# Fitting a minibinder to a bacterial DUF3108 protein

How can a small helical protein grip a surface where oily and charged side chains lie side by side? The strands and loops of this site on a bacterial DUF3108 domain-containing protein pose that problem: covering nonpolar groups can help binding, but burying a charge without a partner is costly.

Target sequence: MRTLVNIFPLKLKLRKMIMVRTLSAITVAMSLSTLSAVAQKSKATAPDYFPLRVGDSWTYRNTSDGSQYSLKVVSEEKQADGSVRYHVEKLAGVKILTWFSKVSGWVLMHLESYPEHEGLQAAYEPARQYLKNPLVTGSNWTWKGKDQTQTDIEETNKVFGFEKVTVPAGKFRAIKVVSQVGGGVQMTKTYWYAEGVGLIKSTTEGRGITYGSELAAYSFKKK

Starting binder, 86 residues: MDIKSSFEELLDAFESNIDPDEIIEIVEEKTSELLNDPEFQKSPKYQEKLEEIREVAEKKDPTREEVEEALFSLAQLIFSVLVFML

Every structure and binding outcome here comes from computation, and none from measurement. Mutations are always in the binder, and target residues are marked as such. Each trial is compared with the baseline, the best design up to that point.

## Trial 1

Do D37->E, Q76->R and L86->K make the binder hold the target better?

Result: No, predicted binding stays about the same, and the baseline stands. In a shifted pose, loop residue 37 loses its salt bridge to target R207, while R76 in helix 5 trades target L120 for Q148. The terminal residue 86 only grazes the target in either form. The salt bridge seems dispensable, unless other changes offset it.

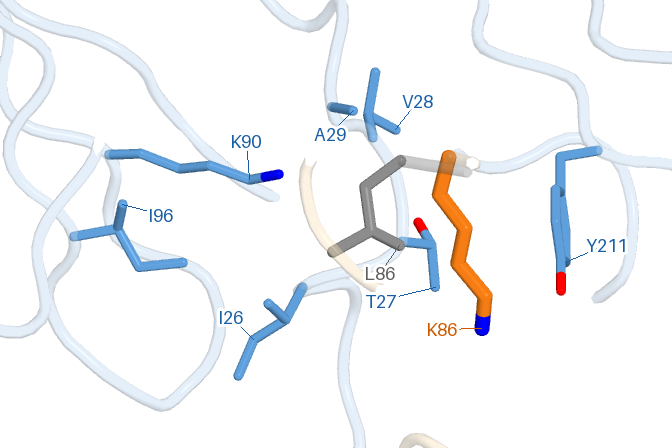
L86->K near target K90, I96 and Y211, with the old side chain gray, the new one orange and target residues blue. In every panel, a dashed line is a polar contact in that particular model; the text follows the consensus of the predictions, so the two can differ.

## Trial 2

Do N36->G, P62->Q and F84->M undermine what the baseline does well?

Result: No, the variant is predicted to keep pace, though it is not adopted. F84 in helix 5 lies against target Y124, R128, I153, E155, V181 and M187. Methionine keeps only the R128 packing and a backbone hydrogen bond to target K189, and positions 36 and 62 contribute little. The contacts do not explain why the lost packing costs so little.

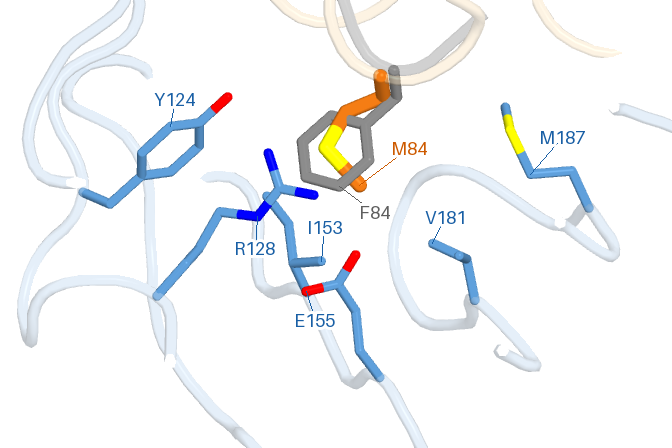
F84->M among target Y124, R128, I153 and M187.

## Trial 3

Do L35->S, F79->H and S80->D give a stronger binder, a weaker one or no change?

Result: A far weaker binder is predicted, with no reliable pose. In the baseline, F79 in helix 5 nestles among target I96, Y114, L120 and their neighbors, and S80 hydrogen-bonds to target D147. Histidine is more polar than phenylalanine, and D80 could repel D147. Either might be responsible, as might the loss of L35, which has no steady target contact.

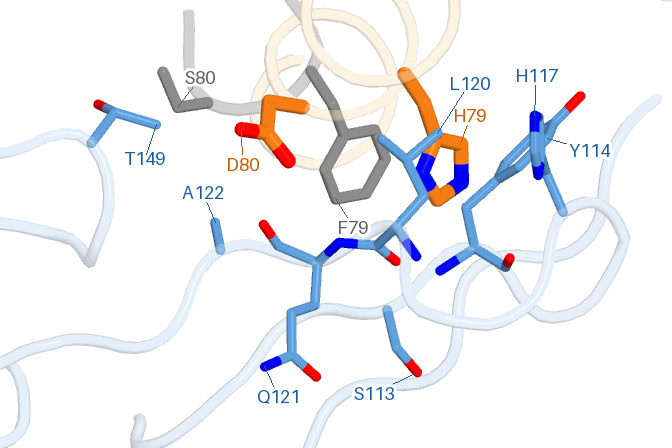
F79->H and S80->D laid onto the baseline pose, near target Y114, L120 and T149.

## Trial 4

Are V27->I, S43->T and F84->W positive, negative or null for affinity?

Result: Strongly positive, by prediction, and all three enter the baseline. W84 keeps the partners of phenylalanine and also reaches target V185, so the larger ring plausibly fills this hollow better. Loop residue T43 gains a hydrogen bond to the backbone of target G184, while I27 makes no steady contact. The pose also shifts, bringing helix 1 against target Y114, so tryptophan cannot take sole credit.

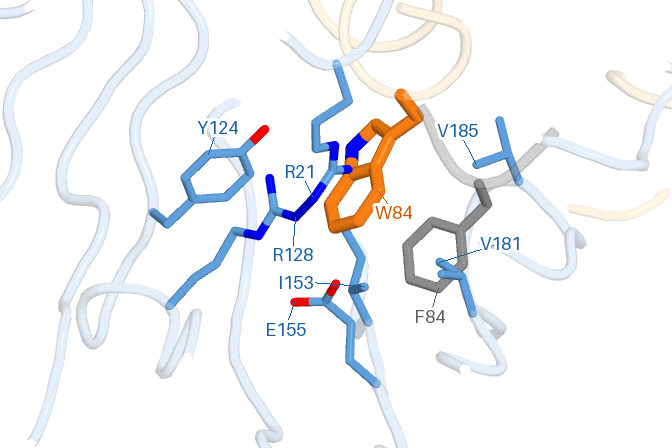
F84->W, with the old binder laid onto the new pose, near target Y124, I153, V181 and V185.

## Trial 5

Is the variant with E15->D, E39->D and F79->V a poorer binder than the baseline?

Result: Yes, far poorer in the prediction, and no pose is trustworthy. The shortened acids replace residues that touch target L10 and R207. Valine probably cannot span the patch that F79 covers, from target I96 to L120, though its effect is not isolated.

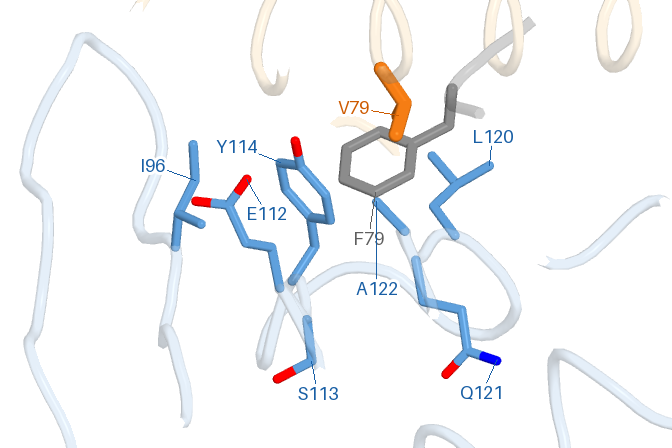
F79->V among target I96, Y114 and L120.

## Trial 6

Do I3->L, L11->I and E39->D improve binding?

Result: Yes, predicted binding goes up, and all three join the baseline. E39 in helix 3 merely rests against target R207, whereas D39 forms a salt bridge with it and touches target V185. In helix 1, L3 stays on target R207, and I11 adds target H117 to its Y114 contact. The pose shifts, and binder K4 meets target V94. Better charge pairing and helix packing may both help, and E39->D now looks an unlikely culprit for trial 5.

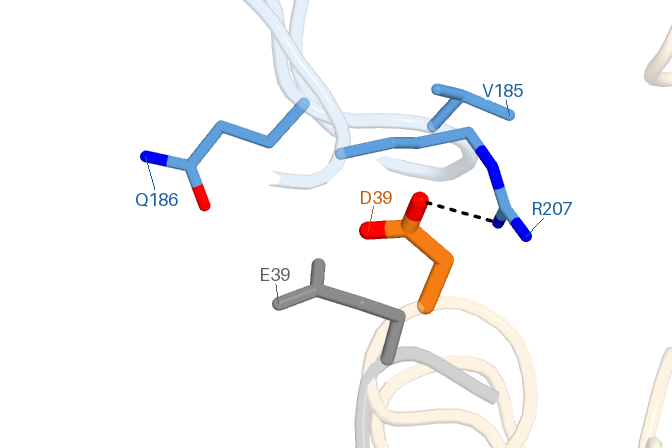
E39->D beside target V185, Q186 and R207.

## Trial 7

Do F7->Y, V83->L and W84->F undermine the baseline?

Result: Yes, severely, according to the prediction. Y7 in helix 1 keeps target L120 but loses Y114, and binder K4 leaves the target's A92 to V94 loop as the pose shifts. L83 still touches target E112, and F84 keeps the partners of tryptophan. A looser helix 1 and a smaller ring at 84 may share the blame.

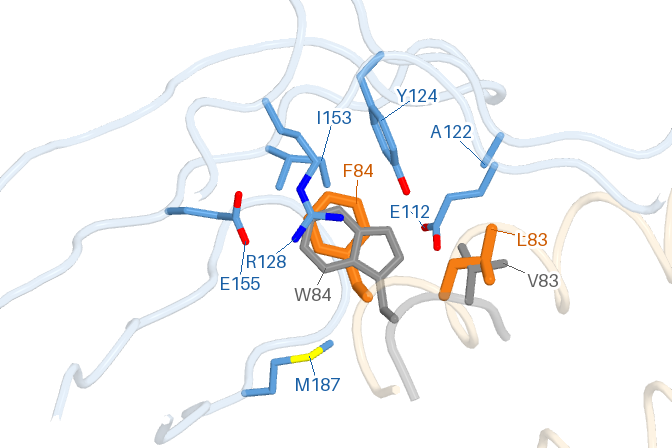
W84->F and V83->L near target E112, Y124, R128 and I153.

## Trial 8

Where do F7->H, F40->Y and F72->L belong: stronger, weaker or unchanged?

Result: Much weaker, as modelled. H7 only brushes target Y114 and L120, and L72 in helix 5 gives up the packing of F72 on target G119 and L120. Y40 gains contact with target R207. The two phenylalanines probably matter as nonpolar cover for the target loop carrying L120.

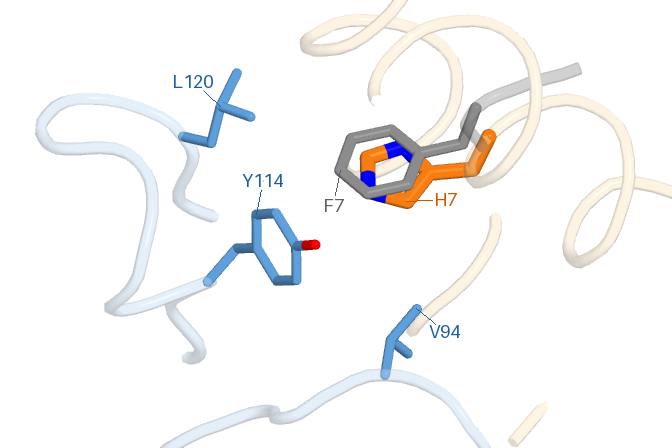
F7->H near target V94, Y114 and L120.

## Trial 9

How do E68->W, F79->V and W84->D rate for affinity?

Result: Strongly negative, by prediction, with a different pose. V79 touches target V94, I96 and Y114 but loses L120. D84 leaves the hollow, where a short acid would be ill suited to nonpolar walls and target E155. W68 finds target L14, which apparently does not make up for removing both rings.

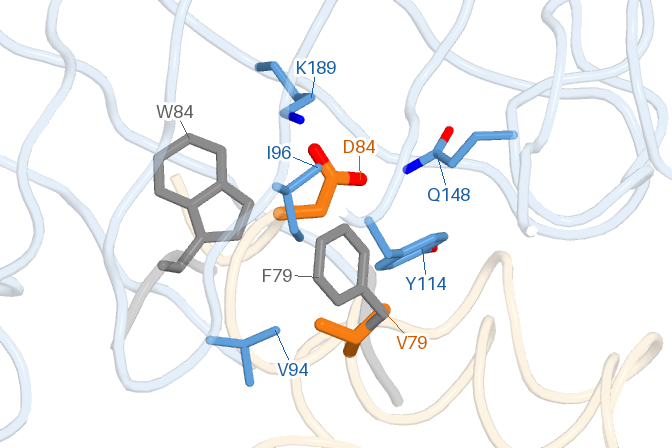
F79->V and W84->D, with the old binder laid onto the new pose, near target I96, Y114, Q148 and K189.

## Trial 10

Do K45->L, E68->Y and Q76->F make a poorer binder?

Result: Yes, a far poorer one is expected. Q76 hydrogen-bonds to target Q148 and the backbone of Q121, which phenylalanine cannot do; it packs on target I18 and L120 instead. Residue 45 in helix 4 moves from target T149, Q150 and T151 to V185, and Y68 touches target L10. The pose shifts, suggesting that these oily contacts are poor substitutes at a polar edge.

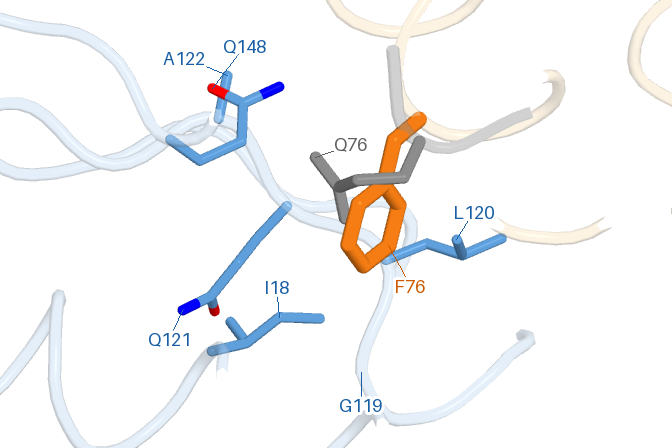
Q76->F near target I18, L120, Q121 and Q148.

## Trial 11

Do R64->Q, F79->H and W84->Y tighten the grip?

Result: No, predicted binding is far worse. H79 gains a hydrogen bond to target E112 but loses target I96 and L120 in a shifted pose. Y84 keeps the partners of tryptophan, and residue 64 stays clear of the target. A polar bond seems not to repay the lost packing at 79, although the smaller ring at 84 may also cost something.

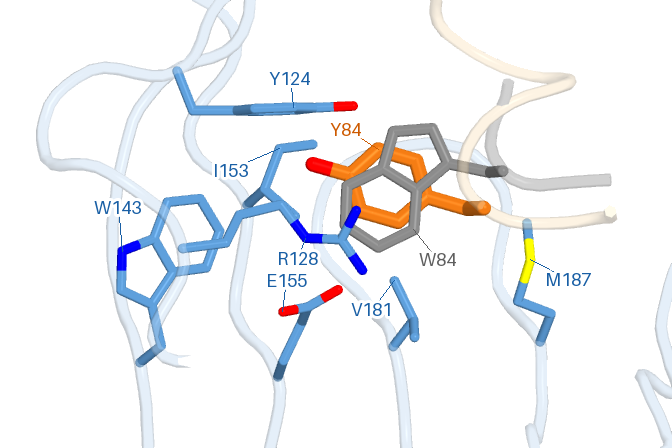
W84->Y among target Y124, R128, I153 and E155.

## Trial 12

Do I11->Y, K45->Q and E65->M set the baseline back?

Result: Yes, predicted binding is worse. Y11 keeps target Y114 and H117, and M65 only grazes target K13. Q45 loses target T149 but hydrogen-bonds to D152 and the backbone of Q150. Binder L3 and K4 lose some packing, perhaps because tyrosine crowds helix 1, but the contacts give no clear cause.

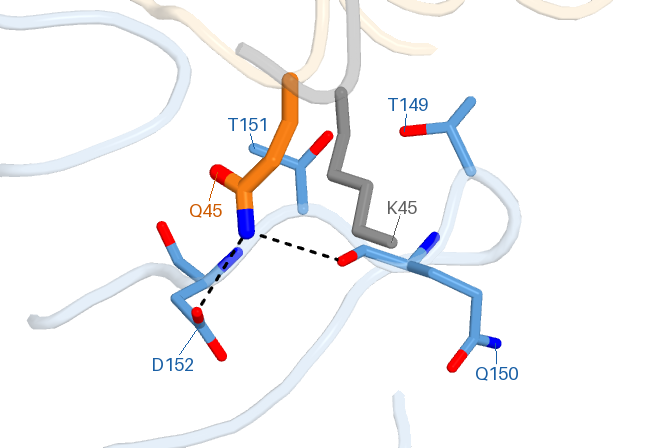
K45->Q beside target T149, Q150, T151 and D152.

## Trial 13

Is binding stronger, weaker or unchanged with L3->I, E65->L and F79->M?

Result: Far weaker in the prediction, with no dependable pose. Isoleucine is tolerated at 3 in earlier designs, and E65 has no steady target contact, so suspicion falls on F79->M. Methionine is nonpolar but flexible, which suggests that the patch around target Y114 needs a flat ring as well as an oily one.

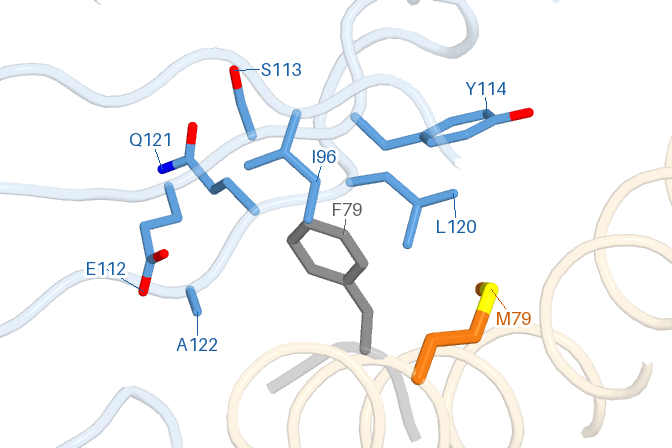
F79->M laid onto the baseline pose, among target I96, Y114 and L120.

## Trial 14

Are F72->M, V83->Y and W84->F positive, negative or null?

Result: Negative, most likely, for predicted affinity. M72 keeps target L120 and swaps G119 for H117, while Y83 adds target I96 to E112. F84 again retains the partners of tryptophan, and binder K4 and E8 lose target V94. The decline fits a preference for W84 without proving it.

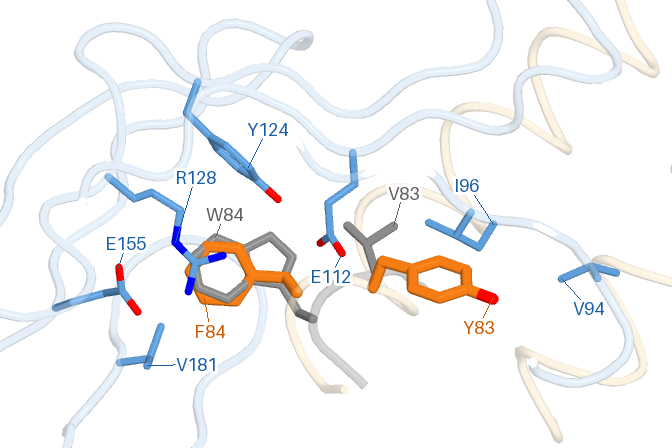
W84->F and V83->Y near target I96, E112, Y124 and R128.

## Trial 15

Is the T43->S, F79->A and M85->Q variant a poorer binder?

Result: Yes, it is computed to be far poorer. A79 reaches only target Y114, probably leaving a gap where the ring sits in the baseline. Q85 keeps target Y211 but loses R207, and residue 43 moves from target T151 to G184. The missing ring is the likeliest cause.

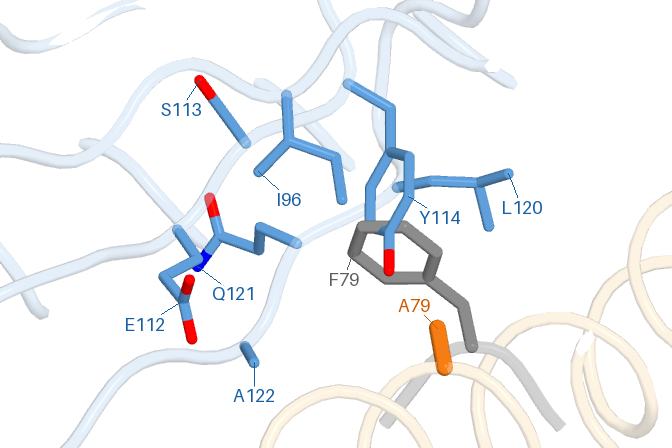
F79->A among target I96, E112, Y114 and L120.

## Trial 16

Do F7->E, K42->L and A75->Y help binding?

Result: No, predicted binding falls sharply. E7 hydrogen-bonds to target Y114 but abandons L120, and L42 in helix 3 loses the hydrogen bond to target Q186. Y75 packs on target L120 in a shifted pose, but apparently cannot make up for these losses.

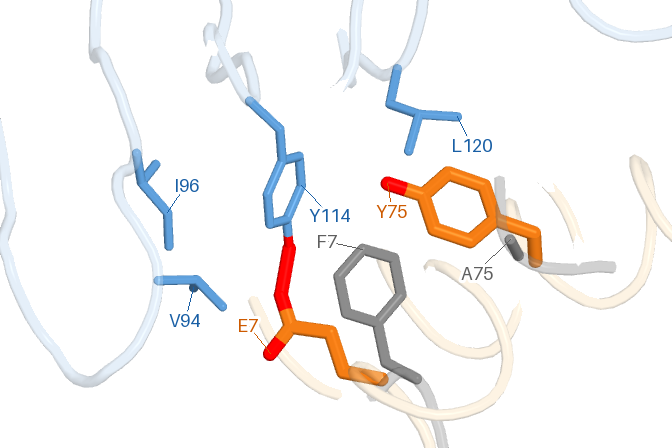
F7->E and A75->Y near target V94, Y114 and L120.

## What does this target want?

The best design comes from trial 6 and carries I3->L, L11->I, V27->I, E39->D, S43->T and F84->W. It is predicted to bind far better than the start, with a confidently modelled interface.

Final binder: MDLKSSFEELIDAFESNIDPDEIIEIIEEKTSELLNDPDFQKTPKYQEKLEEIREVAEKKDPTREEVEEALFSLAQLIFSVLVWML

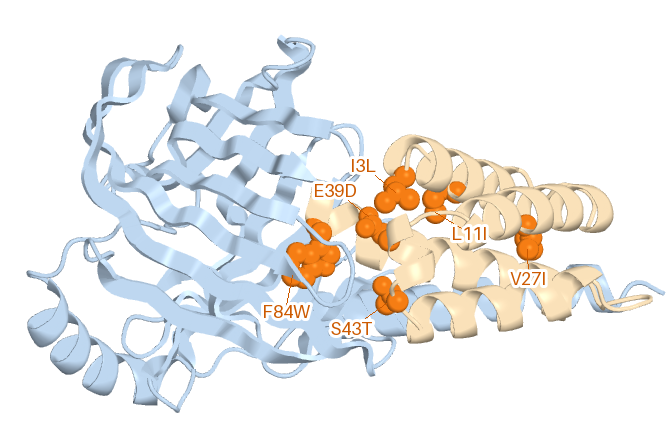
The final complex, with the target pale blue, the binder pale orange and side chains that differ from the start as orange spheres.

The predictions favor two aromatic anchors on helix 5: phenylalanine at 79, against target I96, Y114 and L120, and tryptophan at 84, in the hollow lined by target Y124, I153, V181 and M187. Every variant that replaces F79 fares far worse, and every one that replaces W84 loses ground. Around them, the predictions favor nonpolar F7, I11 and F72 covering the target's Y114 to L120 loop.

At the edges they favor polar partners: D39 paired with target R207, K45 along target T149 to T151, and Q76 bonded to target Q121 and Q148. They disfavor small, flexible or polar residues at 79, polar groups at 7, and oily replacements at the polar edge. Because mutations always come in groups, each of these preferences remains an inference.